# Side-chain chemistry of a minibinder against an Enterococcus DUF5405 protein

The helical site on the DUF5405 domain-containing protein from Enterococcus posed a problem of mixed chemistry. Leucines and aromatic rings lay among charged side chains, so a binder had to cover nonpolar surface without depriving nearby charges of both water and partners. All structures and changes in binding described here were computed, not measured.

The target sequence, possibly one domain of the protein, was: MLNMRVLDYQITSDENSVSVNKARISEKNGKEVFSLVGHYPTLEMALRGVQKHYTLGEGTEIQTISDYRKALEKVHEAFQIELEEAE

The starting 94-residue minibinder was: QKFTKKQYLLEFLDFMYIGDLISVDFLENLKKSGKDKKEAKKLMKKFLKEFKKLFDKYFKIFAKQSPKAAKKVIEMYKEFLEDFDDFEKLFKKQ

Backbone model:
């Protein structure tokens, strides 16, 4: 049973798929609320989904190639940190 | 010489990251070239060569792991080419 957190993304699995949800803090009650990003057949594809959503997804503030490059570097670093810790 | 689960994911993430960097570098250089057709053609040739090199590297690595892993490299290579077209359209409007 996969349960993994990268940046604001929660990555979980069931017997059929890997799901990615994005967390935000509700101003109403201070608790995390989740929006579905997508369902993927494998962990690898879910991680690709996180990368694309973080860099180009709805609600991003990416306006330049430089902004995209910085976002790409940030998500890549976050993946490496999480996988090192998940030993 | 098969990867552990962690090693496989790290290699896959590197593949994704480098592929997107090659695309971004190409778009940045293409924008800097202005309307110079000769320079743009040179950049496109370099871009395609770099993608082919990336694919060859990761296909070889993942084929040692399994046929399923090798198939994913093929699928990701196709996705990069498709995403590049959409990606180019997005930044042209800026």
């Amino acid at each position: 049973m996969l349960n993994m957190r990268v940046l604001d993304y929660q990555i979980t699995s069931d017997e059929n798929s890997v799901s990615v949800n994005k967390a935000r803090i509700s101003e109403k009650n201070g608790k995390e609320v989740f929006s579905l990003v997508g369902h993927y057949p494998t962990l690898e594809m879910a991680l690709r989904g996180v990368q694309k959503h973080y860099t180009l997804g709805e609600g991003t503030e990416i306006q330049t190639i430089s902004d995209y490059r910085k976002a790409l570097e940030k998500v890549h670093e976050a993946f490496q940190i999480e996988l090192e810790e998940a030993e | 010489q098969k990867f552990t689960k962690k090693q496989y994911l790290l290699e896959f993430l590197d593949f994704m990251y480098i592929g997107d960097l090659i695309s971004v570098d190409f778009l940045e250089n293409l924008k800097k070239s202005g309307k110079d057709k000769k320079e743009a053609k040179k950049l496109m040739k370099k871009f395609l060569k770099e993608f082919k090199k990336l694919f060859d590297k990761y296909f070889k690595i993942f084929a040692k792991q399994s046929p399923k892993a090798a198939k994913k490299v093929i699928e990701m290579y196709k996705e990069f080419l498709e995403d590049f077209d959409d990606f180019e359209k997005l930044f042209k409007k800026q």

The binder met the target mainly through its first and third helices. Each candidate was made from, and compared with, the best design so far, termed the incumbent.

## 1. K5->R

The K5->R candidate was predicted to bind more tightly than the starting design and became the incumbent. On helix 1, the lysine had made no steady contact, whereas arginine grazed target L43. So marginal a contact hardly explained the gain.

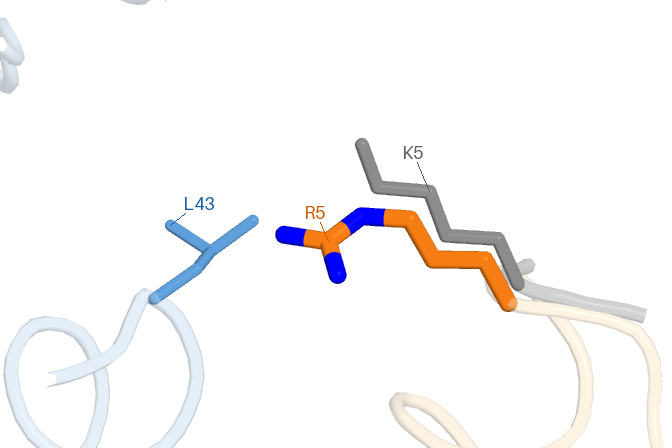
K5->R beside target L43, with the old side chain gray, the new one orange and the target residue blue. In every panel, a dashed line is a polar contact in that particular model; the text follows the consensus of the predictions, so the two can differ.

## 2. M16->Y

With M16->Y, computed affinity appeared lower, and methionine was kept. Both side chains rested against target R48, but elsewhere on helix 1, Y8 lost its hydrogen bond and packing with target E44, and D20 its hydrogen bond to target Q51. The rigid ring may have disturbed the seating of the helix.

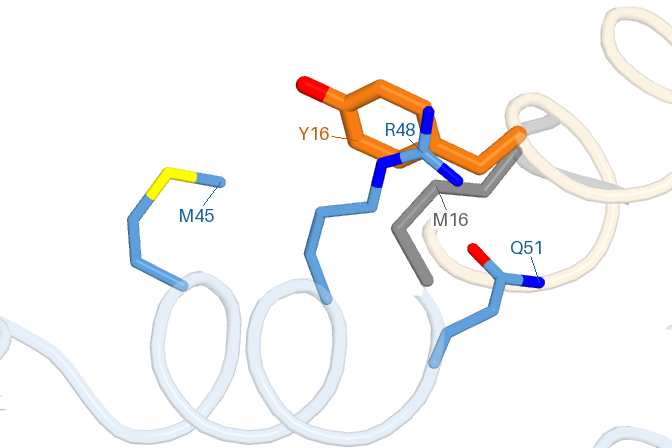
M16->Y with target M45, R48 and Q51.

## 3. K6->H/D20->L

When the binder carried K6->H/D20->L, predicted affinity fell sharply, and the pair was rejected. Leucine preserved the contact of D20 with target L72 but could not reproduce its salt bridge to R48 or hydrogen bond to Q51. H6 gave up target E84 for L83. New nonpolar contacts formed farther along helix 1 while earlier ones disappeared. The lost polar bonds were a plausible cause, although neither substitution was isolated.

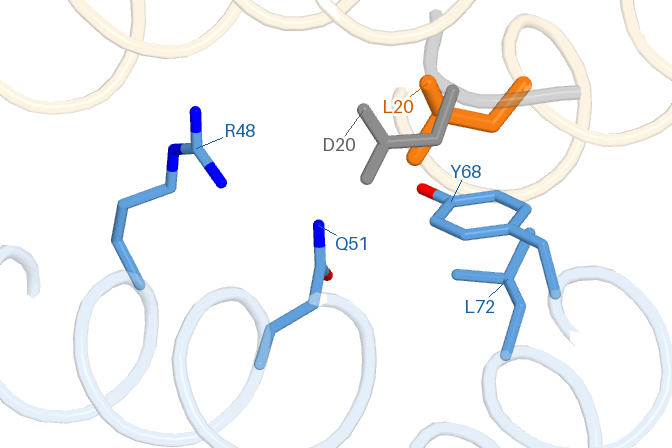
D20->L with target R48, Q51, Y68 and L72.

## 4. K6->Y/F91->L/K93->S

After K6->Y/F91->L/K93->S, the modelled binder held the target more loosely, so the incumbent stood. Tyrosine lay against target L83, A86 and E87 but lacked the lysine's hydrogen bond to the E84 backbone. On helix 3, L91 lost the phenylalanine's contact with target I65, while position 93 remained unengaged. Either loss could have mattered.

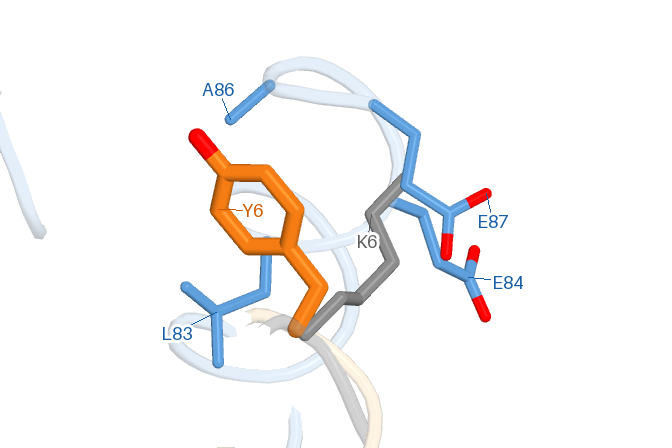
K6->Y with target L83, E84, A86 and E87.

## 5. D83->S

Comparison of D83->S with the incumbent returned equivalent predicted binding, and aspartate was retained. Its salt bridges from helix 3 to target R48 and K52 gave way to a serine hydrogen bond with K52. That bond, with new contact between binder L90 and target L56, may have compensated.

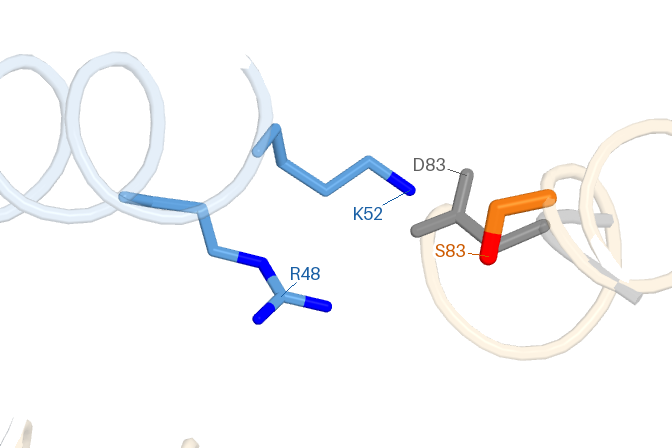
D83->S with target R48 and K52.

## 6. V24->A/N29->D

Carrying V24->A/N29->D, the design was expected to bind about as well as the incumbent, which stayed. Alanine on helix 1 still reached target Y68 and R69 despite its smaller size, and neither residue at binder position 29 made steady contact.

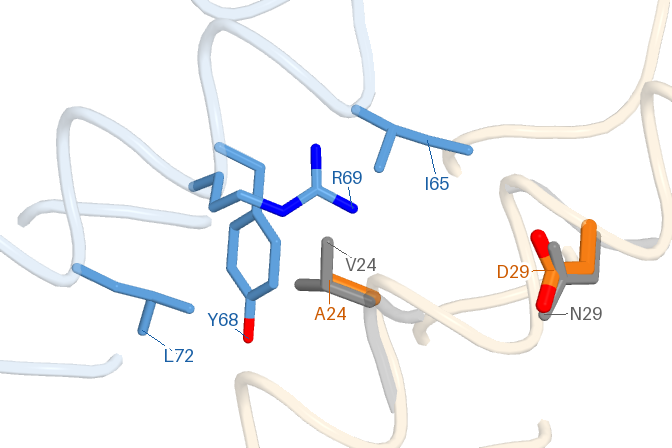
V24->A/N29->D with target I65, Y68, R69 and L72.

## 7. Y17->F/M76->L

The Y17->F/M76->L candidate was predicted to bind more tightly and replaced the incumbent. F17 kept the tyrosine's contacts with target L72, E73 and H76, suggesting that the ring sufficed without its hydroxyl. On helix 3, L76 retained target R48 but relinquished M45. Binder M16 additionally reached target Q51 and F79, and binder K72 reached target T42. The pair perhaps allowed a closer fit.

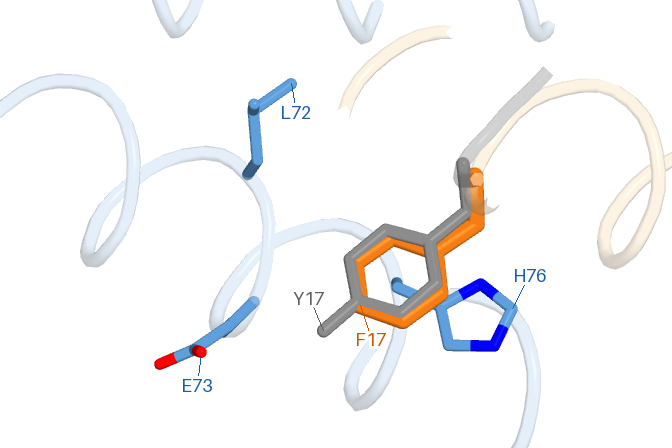
Y17->F with target L72, E73 and H76.

## 8. F17->Y/D20->S/V24->A

For F17->Y/D20->S/V24->A, computed affinity appeared far lower, and none was kept. Serine still hydrogen-bonded to target Q51 but lacked the charge to pair with R48, and binder E79 lost its salt bridges to target R48 and K52. Y17 no longer touched target E73, nor A24 target R69. Poorer compensation of the target's positive charges was a likely contributor.

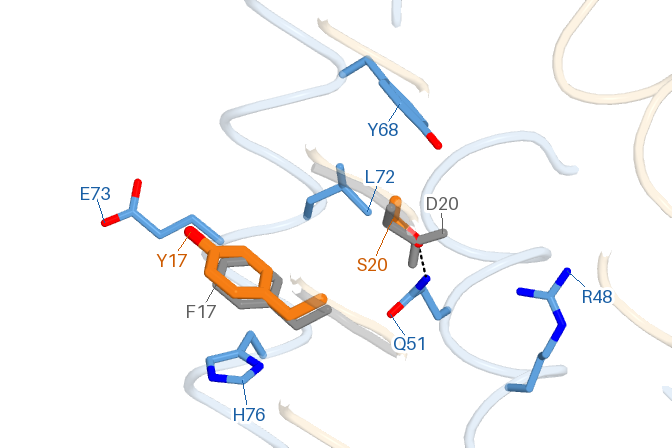
D20->S and F17->Y with target R48, Q51, Y68, L72, E73 and H76.

## 9. K93->N

When the binder carried K93->N, predicted affinity held steady, and lysine remained. Neither side chain, near the end of helix 3, made steady contact with the target.

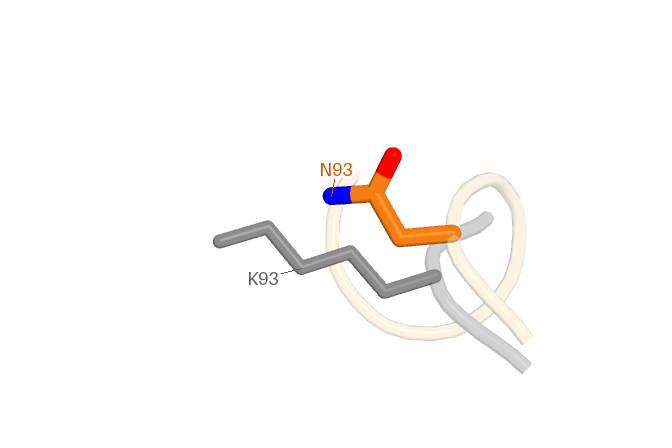
K93->N, with no target residue close enough to be drawn.

## 10. E11->V/L13->V/L21->M

After E11->V/L13->V/L21->M, the modelled binder held the target more tightly, and all three helix 1 substitutions were adopted. L21 had only brushed target R69, whereas the longer, flexible methionine settled against R69 and L72. V13 kept target F79 and exchanged L47 for L83, while binder M16 took up contact with target L47. Position 11 stayed outside the interface, and binder F91 lost target Y68. Redistributed nonpolar packing may have produced the net gain.

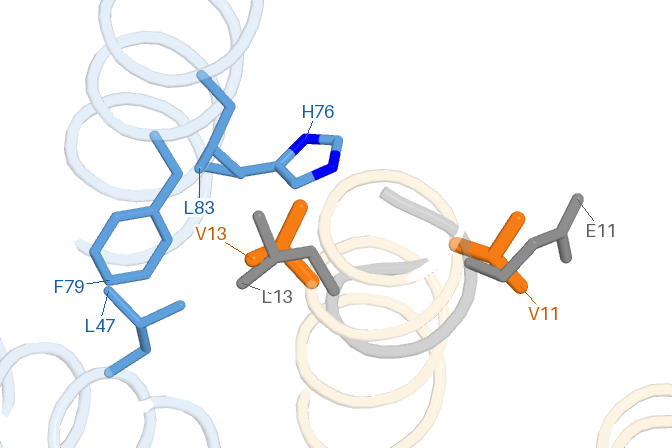
L13->V and E11->V with target L47, H76, F79 and L83.

## 11. A40->I/K72->I

Comparison of A40->I/K72->I with the incumbent returned better predicted binding, and both were carried forward. On helix 3, I72 still touched target E44 but lacked the lysine's salt bridge to it and contact with T42. Position 40, on helix 2, engaged nothing on the target. Binder F12 shifted from target M45 to L47, while the salt bridges from binder K6 and E79 to target E87 and K52, respectively, disappeared. These contacts did not readily explain the improvement.

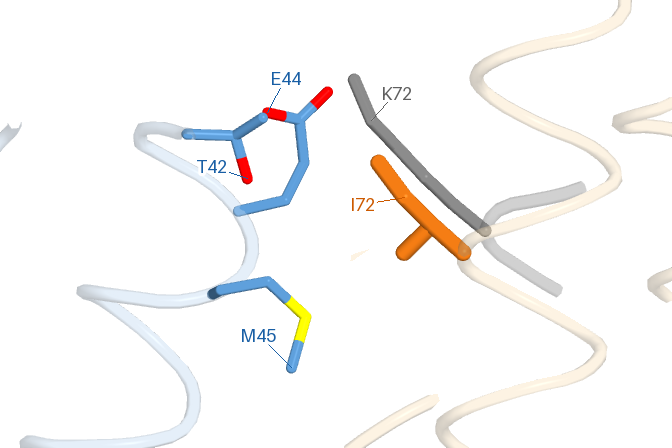
K72->I with target T42, E44 and M45.

## 12. K6->R/M16->S/D20->E

Carrying K6->R/M16->S/D20->E, the design was expected to be a far weaker binder and was discarded. Serine hydrogen-bonded to target Q51 but surrendered the methionine's packing across L47, R48, Q51 and F79. R6 moved from target E84 to E87. E20 formed salt bridges with target R48 and K52 but lost the hydrogen bond to Q51. Conserving charge apparently could not offset the lost bulk and altered geometry.

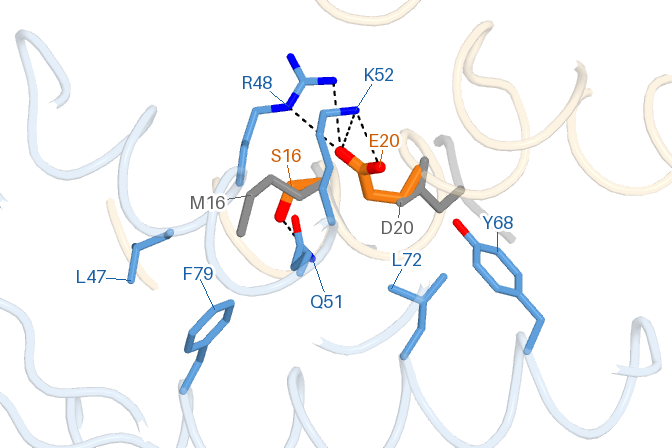
D20->E and M16->S with target L47, R48, Q51, K52, Y68, L72 and F79.

## 13. E28->W

The E28->W candidate was predicted to bind about as well as the incumbent and was not adopted. Tryptophan maintained the helix 1 contact with target I65, but the salt bridges from binder positions 28 and 25 to target R69 vanished. Binder L10 newly met target Q80. Those bridges may have contributed little, or nonpolar contact may have replaced them.

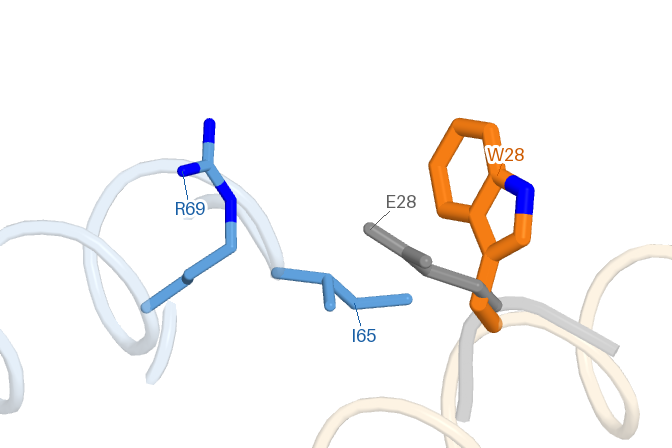
E28->W with target I65 and R69.

## 14. V24->A/F87->L

With V24->A/F87->L, computed affinity appeared much lower, and the incumbent stood. A24 still met target Y68 and R69, but L87 on helix 3 lost the phenylalanine's contact with Y68. Binder F12 and L27 also parted from target L47 and I65. Because V24->A had been tolerated in candidate 6, the missing ring was the likelier cause, although the background had since changed.

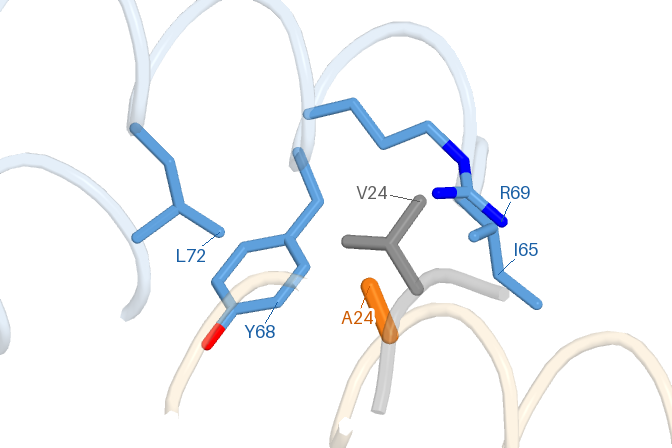
V24->A with target I65, Y68, R69 and L72.

## 15. K31->V

When the binder carried K31->V, predicted affinity fell, so lysine was kept. Its long side chain had reached from helix 1 to target I65, which valine failed to do. Binder L27 also lost target I65, and binder F12 lost target L47. The lysine's hydrocarbon stem probably served as packing surface.

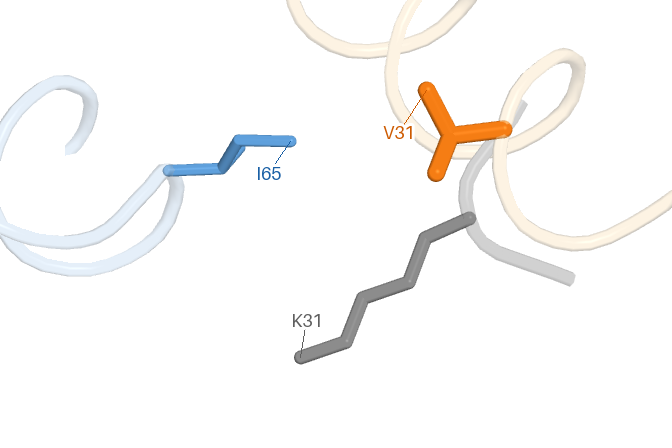
K31->V with target I65.

## 16. V24->A/K68->E

After V24->A/K68->E, the modelled binder held the target far more loosely, and the pair was rejected. Alanine again preserved contact with target Y68 and R69, while E68 lost the lysine's glancing contact with target T42. Along helix 3, I72 separated from target E44, and both L76 and E79 from target R48. The new carboxylate may have been repelled by target E44, though a cost from alanine could not be excluded.

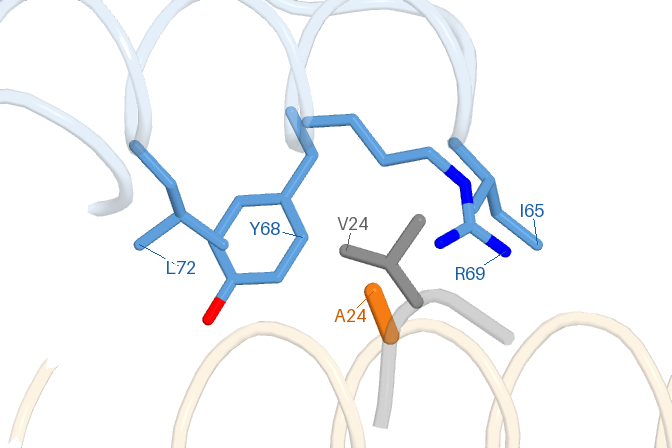
V24->A shown among target I65, Y68, R69 and L72.

## 17. R5->K/Y8->T

Comparison of R5->K/Y8->T with the incumbent returned equivalent predicted binding, and neither was adopted. On helix 1, K5 lost the faint contact with target L43, and threonine only skimmed target E44, to which tyrosine had hydrogen-bonded. Binder E75 gained target M45, while binder F12 lost target L47. The contacts left unclear why undoing the earlier K5->R gain carried no net cost here.

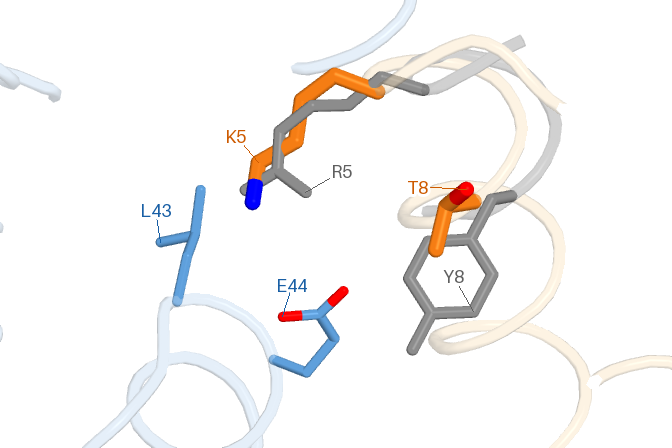
Y8->T and R5->K with target L43 and E44.

## The resulting design and the preferences of the site

Candidate 11 was the best overall, combining K5->R/E11->V/L13->V/Y17->F/L21->M/A40->I/K72->I/M76->L. It was predicted to bind far better than the starting design, through a confidently modelled interface.

Its sequence was: QKFTRKQYLLVFVDFMFIGDMISVDFLENLKKSGKDKKEIKKLMKKFLKEFKKLFDKYFKIFAKQSPKAAKIVIELYKEFLEDFDDFEKLFKKQ

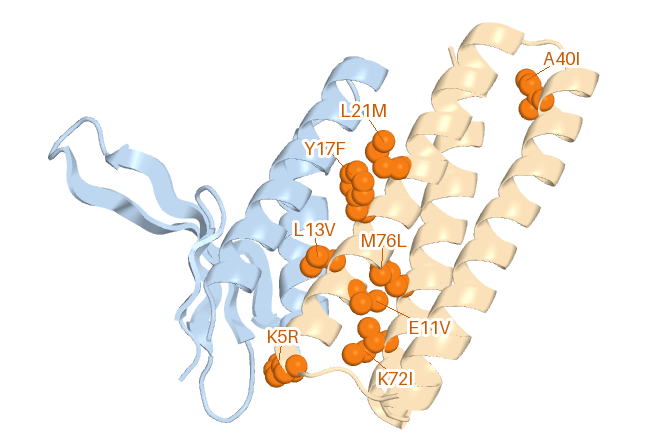
The final complex, with the target pale blue, the binder pale orange and side chains differing from the start as orange spheres.

The predictions favored a largely nonpolar face on helix 1, with L9, L10, F12, V13 and a flexible M16 covering target L43, L47, F79 and L83, and an aromatic F17 and long M21 meeting target L72. Farther along, they favored side chains able to reach target I65 and Y68, supplied by binder V24, L27, K31 and the ring of F87. Among polar residues, they favored aspartate at binder position 20, which engaged both target R48 and Q51 with binder E79 and D83 also pairing with R48, and lysine at position 6 against target E84.

Predicted binding suffered with tyrosine at binder position 16 or valine at 31, and in every candidate that replaced D20 or K6, shortened M16 or F87, or reversed the charge of K68, although these latter changes were only tested in combinations. Not every salt bridge was needed, since those of binder E28, K72 and D83 could each be lost without a net predicted penalty.